Interviewer: The target is a putative quinol monooxygenase from an unclassified Vibrio, possibly just one domain of it. Our binder is a nanobody, numbered sequentially rather than by an antibody scheme.

Target: MANLTILAKIEAKPGQSEFVKQEVLKLVTPSRQDEGCIEYRLQADNNNDGLFVMFEVWQSSEMLKKHMETEHFQAFVKNTEGKIEPLVVNEMTELA

Starting nanobody: EVQLVESGGGLVQAGGSLRLSCVASGINLDNRWPAWYRQPPGNERDWVATILVSYQLIADSVKGRFTVSRDNAKNTLYLQMNSLEPEDTATYYCWDARNSIWGQGTLVTVSS

A model of the two together, with the target as the first chain:
């Protein structure tokens, strides 16, 4: 029915900004090809070079779940665990 | 109301084992990727383990000694800790990224 909007905050630990940047960049193209992905757009904070936000729109929470089962998502988690602050994921409804 | 409640911590001798539990209420862990973190005294919180739909991710420092699992019928995440070492002493936390919520933590103390 309504699309699912996701804002995922990825914050690199000190000294890890460039590594994490490369890992989130690697995630973009394969995620855009996942079933039900409408938007998958990476943002970098202008004042904190270790802070990234992924703006995502999915057709459903089932499609988001399948995305989390993909090898590219799981590789991202594996490679960045221990190098980022805990992931913060906000699930949102578009109001305007 | 969404809650994560950890239990199972305590004092254990080096070489021993503990199983930690994280019971969720107000959410269903089945469609999430919950994780265990730990905070050693005076240190930052470090990732320990994450469970995805079909398999587990374990931090290198505890690989082969710790495993993570879930019981969807009980809405519970588990951490099995074997061959415990004094360096494993920490407060252990359950984390759910989708609600951005921590549990209250459970203390594990490993004596030499």
């Amino acid at each position: 029915m309504a699309n699912l909007t996701i804002l995922a905050k990825i914050e690199a630990k000190p000294g890890q900004s460039e590594f994490v940047k490369q890992e989130v960049l690697k995630l973009v193209t394969p995620s855009r090809q996942d079933e039900g992905c409408i938007e998958y757009r990476l943002q970098a904070d202008n004042n904190n070079d270790g802070l990234f936000v992924m703006f995502e729109v999915w057709q459903s929470s089932e499609m988001l779940k399948k995305h989390m089962e993909t090898e590219h998502f799981q590789a991202f988690v594996k490679n960045t665990e221990g190098k980022i602050e805990p992931l913060v994921v906000n699930e949102m409804t578009e109001l305007a | 109301e969404v809650q994560l409640v950890e239990s199972g911590g305590g004092l254990v001798q080096a070489g021993g084992s503990l199983r930690l539990s994280c019971v969720a209420s107000g959410i269903n862990l089945d469609n999430r990727w919950p994780a265990w973190y730990r905070q050693p005294p005076g240190n930052e919180r470090d990732w320990v383990a994450t469970i995805l739909v079909s398999y587990q991710l374990i931090a290198d420092s505890v690989k082969g000694r710790f495993t993570v699992s879930r019981d969807n019928a009980k809405n519970t995440l588990y951490l099995q800790m074997n061959s415990l070492e004094p360096e494993d002493t920490a407060t252990y936390y359950c984390w759910d990224a989708r609600n951005s919520i921590w549990g209250q933590g459970t203390l594990v103390t490993v004596s030499s």

Where is the site?

Designer: It spans the target's helical stretch from Leu64 to Lys78, a loop carrying Glu81 and Pro86, and a strand including Val89 and Glu91. All structures and binding changes here are model predictions, not observations.

Interviewer: Take Y55L+I58Y. In the binder's CDR2, Tyr55 packs against and hydrogen-bonds to target Gln74, while Ile58 has no stable contact. Does this variant bind more tightly than the start?

Designer: Yes, it is predicted to, and becomes the running best. Leu55 keeps the packing without the hydrogen bond, and Tyr58 makes no lasting contact, so the contacts don't explain the gain.

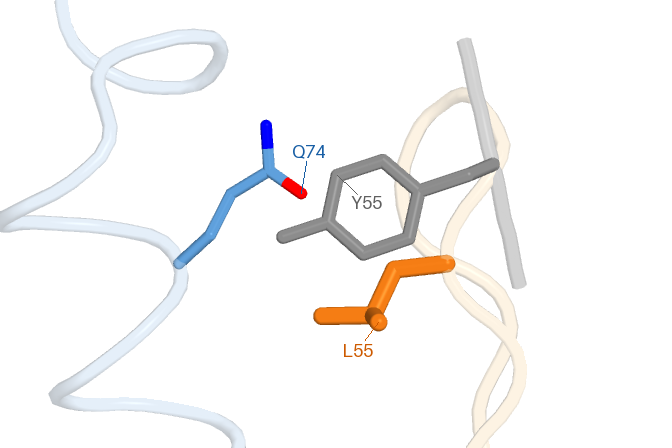
Y55L beside target Gln74, with the old side chain gray, the new one orange and target residues blue. The close-ups each come from a single predicted structure, whose polar contacts are dashed; the text counts only contacts that most of the models share.

Interviewer: In N31S+R98F, CDR1's Asn31 starts against target Lys65, and CDR3's Arg98 touches Val89 and forms a salt bridge with Glu91. Gain, loss, or wash?

Designer: A predicted gain, and both edits carry forward. Ser31 grazes Lys65 and Met68, while Phe98 lies against target Leu64, Met68, Val89 and Glu91. Covering that largely hydrophobic patch may outweigh the salt bridge, though neither edit is tested alone.

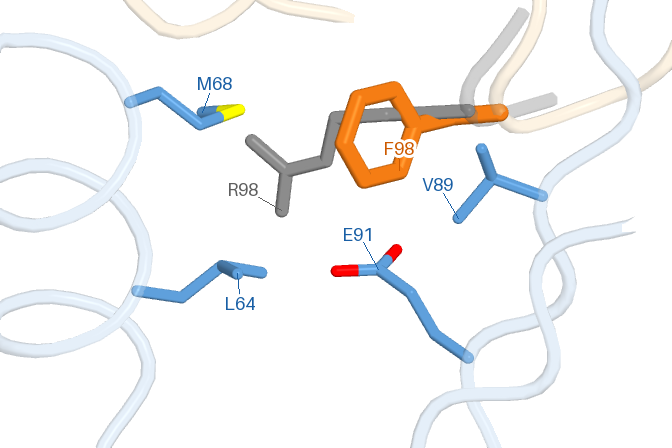
R98F with target Leu64, Met68, Val89 and Glu91.

Interviewer: Binder Leu55 rests on target Gln74, and Leu57 on Val77, Lys78 and Glu81. How would L55M+L57G change engagement?

Designer: Predicted engagement is far weaker, with no reliable binding pose. Glycine removes the side chain covering the helix, a plausible cause.

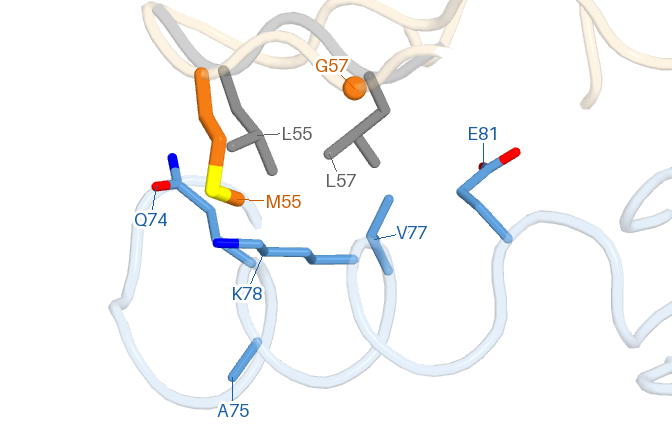
L55M+L57G near target Gln74, Val77, Lys78 and Glu81.

Interviewer: Consider R32L+S100Y. Binder Arg32 only brushes target Glu91, and Ser100 brushes Val88. Does it bind more tightly than the running best?

Designer: No; predicted binding is much weaker, and the model cannot place it confidently. Tyrosine may crowd the target's strand, or the lost charge may matter.

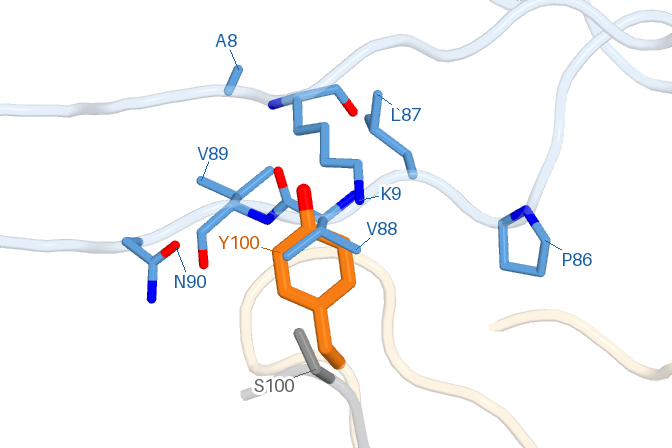
S100Y laid onto the earlier design's pose, near target Leu87, Val88 and Val89.

Interviewer: W33L+L55Y+S100A changes binder Trp33, which sits against target Met68, Phe73 and Leu87, along with Leu55 on Gln74 and Ser100 near Val88. Gain, loss, or wash?

Designer: A large predicted gain, making this the running best. Leu33 retains Met68 and Phe73, and Ala100 still grazes Val88. The restored Tyr55 packs on Gln74 and hydrogen-bonds to target Glu71. Binder Val53 and Ser54 gain hydrogen bonds to Gln74. Perhaps a smaller residue 33 lets CDR2 settle against the helix, but the three edits share the credit.

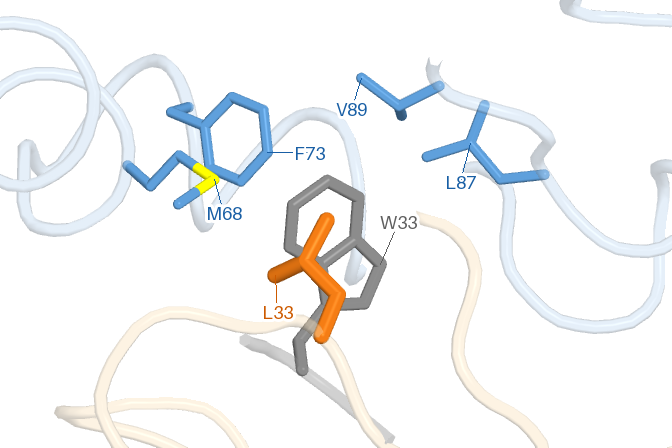
W33L with target Met68, Phe73, Leu87 and Val89.

Interviewer: Binder Leu29 has no stable contact, and Leu52 lies on target Gln74 and Val77. What does L29I+L52V do to engagement?

Designer: It weakens sharply in the prediction, so neither edit stays. Ile29 still makes no steady contact, Val52 moves to Met68 and Phe73, and binder Val53 loses its backbone hydrogen bond to Gln74. The shorter side chain may seat CDR2 differently.

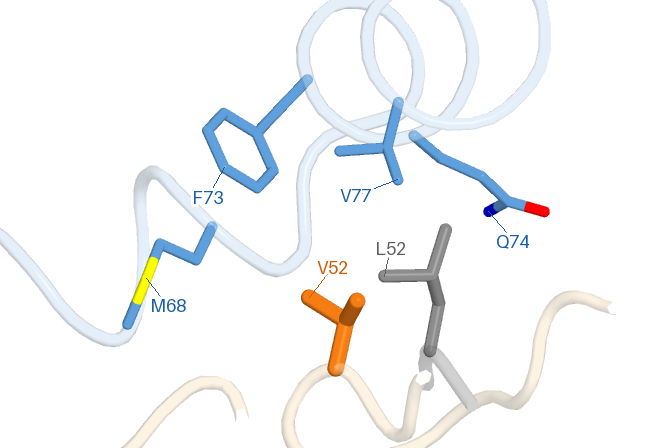
L52V with target Met68, Phe73, Gln74 and Val77.

Interviewer: L52V+L57T replaces that same Leu52 and also Leu57, which covers target Val77 and Lys78. Is binding tighter?

Designer: No, it is predicted to be far weaker. Val52 touches Phe73 and Val77, while Thr57 merely skims Glu81. Binder residues 53 to 55 each lose a hydrogen bond, suggesting that the leucines help position the loop.

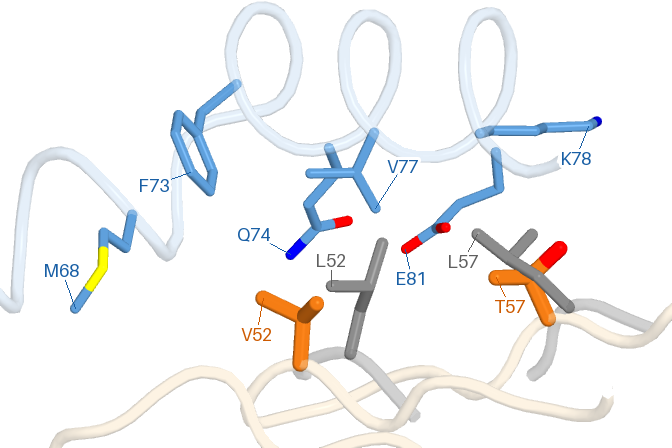
L52V+L57T with target Phe73, Gln74, Val77 and Lys78.

Interviewer: In the running best, binder Arg32 forms a salt bridge with target Glu91, and Leu57 spans Val77 and Lys78. Is R32H+L57T a gain, loss, or wash?

Designer: A predicted loss. Histidine, shorter and mostly neutral, lets go of Glu91. Thr57 keeps only Lys78, and binder Trp47 loses its hydrogen bond to Glu81. Either edit could be responsible.

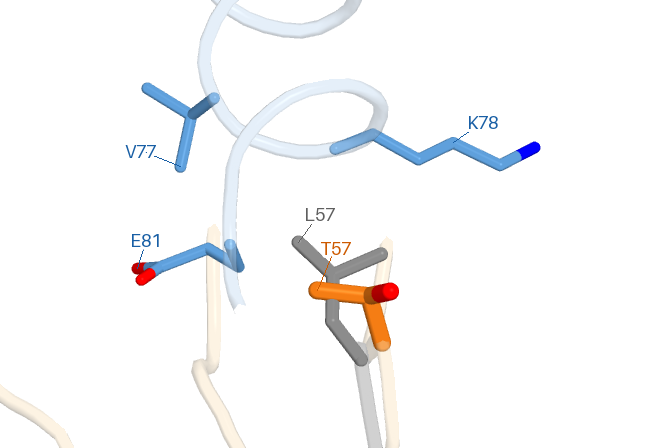
L57T with target Val77, Lys78 and Glu81.

Interviewer: L29I+S54T+L57T alters the binder's noncontacting Leu29, Ser54 with its hydrogen bonds to target Gln74, and Leu57 over Val77 and Lys78. How does engagement change?

Designer: The model expects it to weaken. Ile29 adds no contact, and Thr54 keeps the bonds and adds packing. But Thr57 only grazes Lys78 and Glu81, and Tyr55's bond to Glu71 goes. Position 57 seems the likeliest cause.

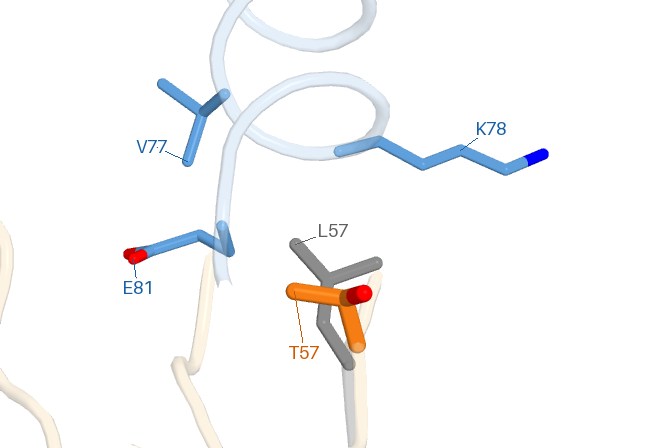
L57T beside target Val77, Lys78 and Glu81.

Interviewer: With R32H+V53G+N99S, binder Arg32 starts paired with target Glu91, Val53 touches Glu69 and bonds to Gln74, and Asn99 has no stable contact. Does it bind more tightly?

Designer: No; modelled binding is much weaker. None of the new residues holds a contact, and the pose shifts, taking binder Leu33 off Phe73. Glycine's flexibility may loosen CDR2 just as the salt bridge disappears.

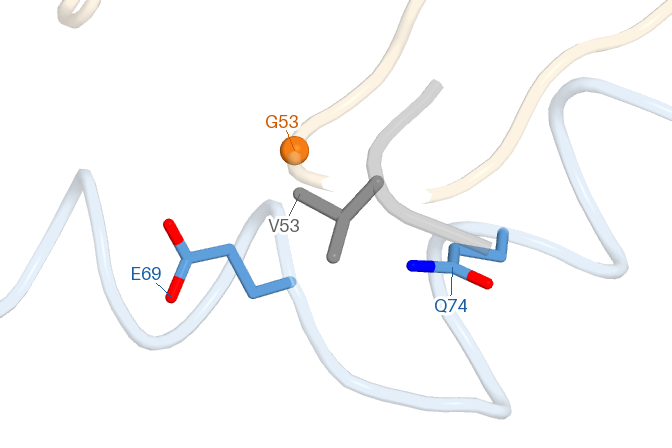
V53G with target Glu69 and Gln74.

Interviewer: Q56S+L57T pairs binder Gln56, which has no steady contact, with Leu57 on target Val77 and Lys78. Gain, loss, or wash?

Designer: A computed loss. Ser56 doesn't engage either, Thr57 holds only Lys78, and hydrogen bonds to target Glu71 and Glu81 disappear. Threonine is probably too short and polar to cover Val77.

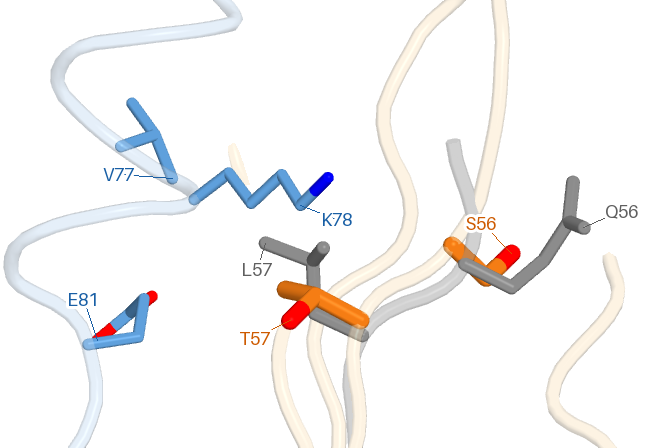
Q56S+L57T near target Val77, Lys78 and Glu81.

Interviewer: How would R32H+L52V affect engagement, given binder Arg32's bridge to target Glu91 and Leu52's packing on Gln74 and Val77?

Designer: It is predicted to weaken greatly. The bridge goes, Val52 trades Gln74 for Phe73, and Val53's backbone bond breaks again. Disturbing both helix and strand contacts may compound the cost.

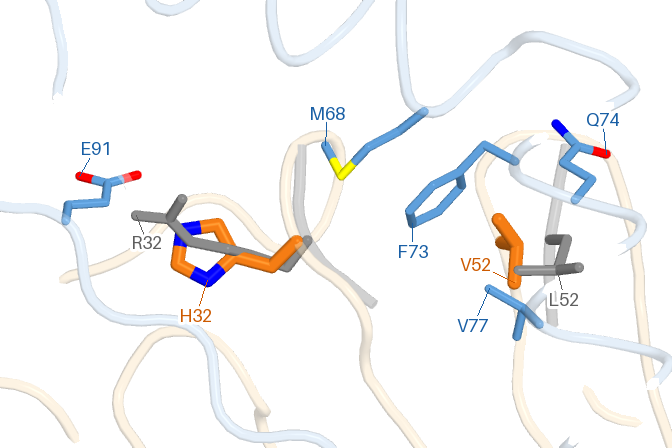
R32H+L52V with target Phe73, Gln74, Val77 and Glu91.

Interviewer: Take T50L+A97L+F98N. Binder Thr50 hydrogen-bonds to target Glu81, Ala97 touches Leu87 and pairs backbones with Val89, and Phe98 covers the patch around Met68. Is binding tighter?

Designer: No, far weaker by prediction, with no credible pose. Leu50 lacks the hydroxyl, Leu97 may crowd the strand, and Asn98 is polar against a greasy surface. Any could contribute.

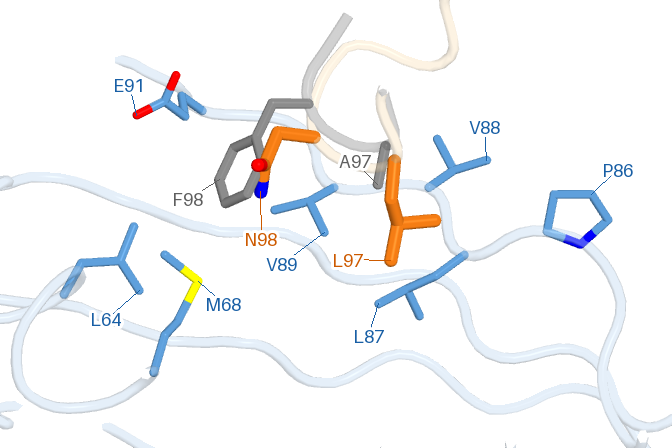
A97L+F98N laid onto the earlier design's pose, near target Leu64, Met68, Leu87 and Val89.

Interviewer: L33N+S54D+L57I replaces binder Leu33 on target Met68 and Phe73, Ser54 bonded to Gln74, and Leu57 on Val77 and Lys78. Gain, loss, or wash?

Designer: A predicted wash, so the running best stands. Asn33 touches its partners only lightly, and Arg32's salt bridge goes. Asp54 keeps the Gln74 bonds, while Ile57 covers Val77, Lys78 and Glu81. Isoleucine seemingly preserves the hydrophobic cover, though opposing effects could be cancelling.

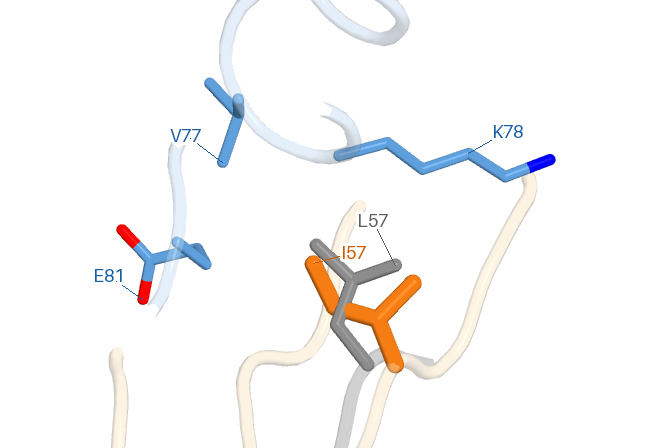
L57I with target Val77, Lys78 and Glu81.

Interviewer: S54N+L57D+F98K changes that same Ser54 and Leu57, plus Phe98 on target Leu64, Met68, Val89 and Glu91. What happens to engagement?

Designer: Predicted engagement falls steeply, and no dependable pose emerges. Target Lys78 and Glu91 offer opposite charges, but burying Asp57 and Lys98 against hydrophobic neighbors probably costs more than pairing returns.

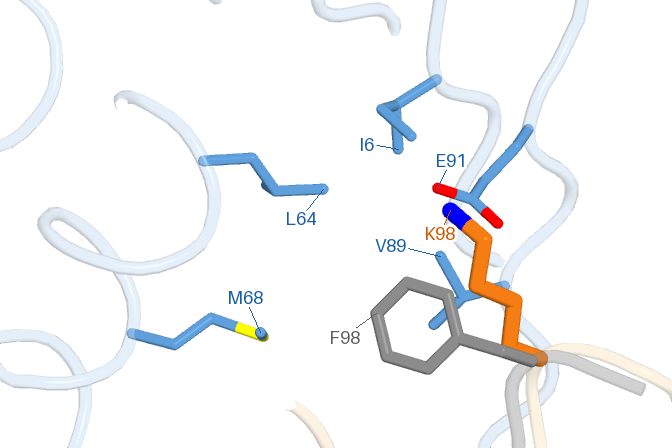
F98K laid onto the earlier design's pose, near target Leu64, Met68, Val89 and Glu91.

Interviewer: In L52V+S54T, both original binder residues contact target Gln74, and Leu52 also touches Val77. Does it beat the running best?

Designer: No; predicted binding is weaker. Val52 keeps both partners, but Thr54 hardly reaches Gln74, and Val53's backbone bond is lost. Thr54 kept its bonds when Leu52 was present, which points toward the valine.

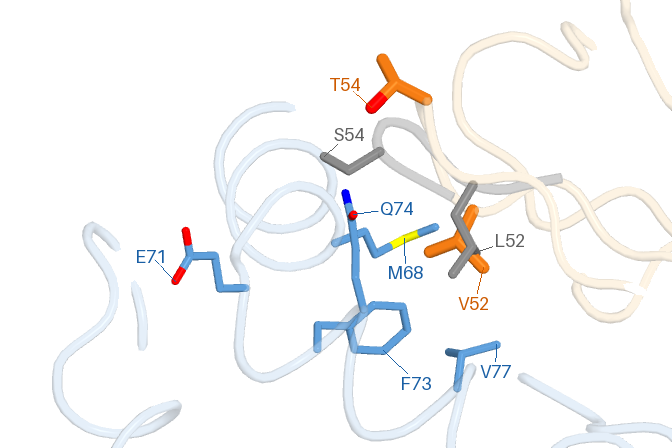
L52V+S54T with target Glu71, Phe73, Gln74 and Val77.

Interviewer: For V53G+L57T, binder Val53 starts on target Glu69 and Gln74, and Leu57 on Val77 and Lys78. Gain, loss, or wash?

Designer: A modelled loss. Gly53 disengages, Thr57 makes only glancing contacts, and Ser54 and Tyr55 lose their hydrogen bonds. Binder Leu52 picks up Met68 and Phe73, apparently too little to compensate.

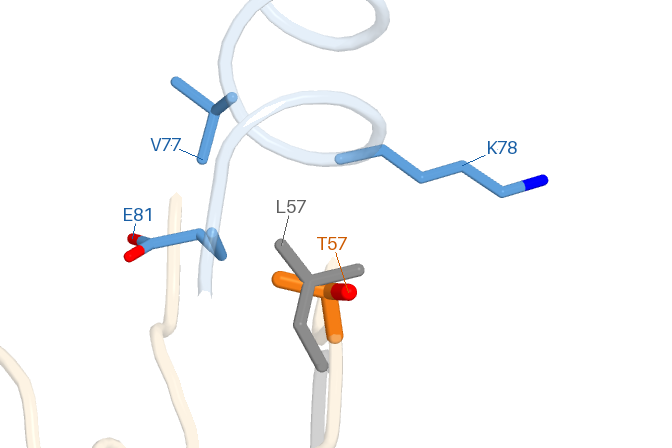
L57T against target Val77, Lys78 and Glu81.

Interviewer: Which design is best overall?

Designer: The W33L+L55Y+S100A variant, predicted to bind far better than the start. Its net edits are N31S+W33L+I58Y+R98F+S100A, with position 55 back to tyrosine.

Final nanobody: EVQLVESGGGLVQAGGSLRLSCVASGINLDSRLPAWYRQPPGNERDWVATILVSYQLYADSVKGRFTVSRDNAKNTLYLQMNSLEPEDTATYYCWDAFNAIWGQGTLVTVSS

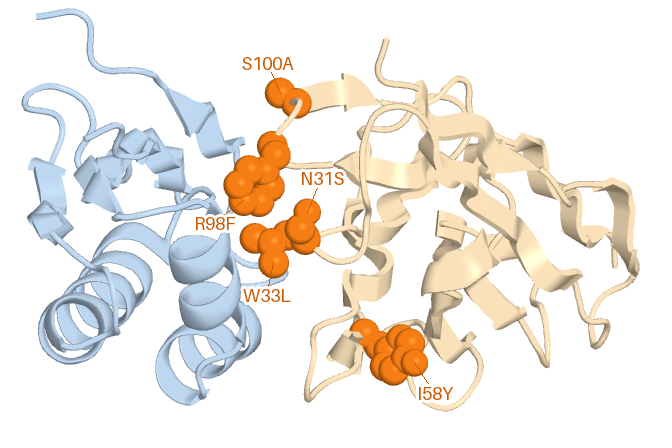
The final complex, with the target pale blue, the binder pale orange and side chains that differ from the start as orange spheres.

Interviewer: What does this target want from a binder?

Designer: The predictions favor hydrophobic cover edged by hydrogen bonds. That means binder Phe98 over target Leu64, Met68 and Val89, Leu52 against Gln74 and Val77, and leucine or perhaps isoleucine at 57 over Val77 and Lys78. Leu33 fits beside Met68 and Phe73, though that position seems more tolerant.

Binder residues 53 to 55 supply hydrogen bonds to target Gln74 and Glu71, while Trp47 and Thr50 hold Glu81. Binder Trp95 and Ala97 bond to the target's backbone at Leu87 and Val89, and Tyr37 and Trp102 rest on Pro86. Binder Asp30 and Arg32 pair with Lys65 and Glu91, although the latter bridge appears dispensable in one variant.

Because edits come in groups, the cautions are inferences. The predictions disfavor valine at binder position 52, glycine at 53, small or charged residues at 57, polar ones at 98, and possibly added bulk at 97 or 100.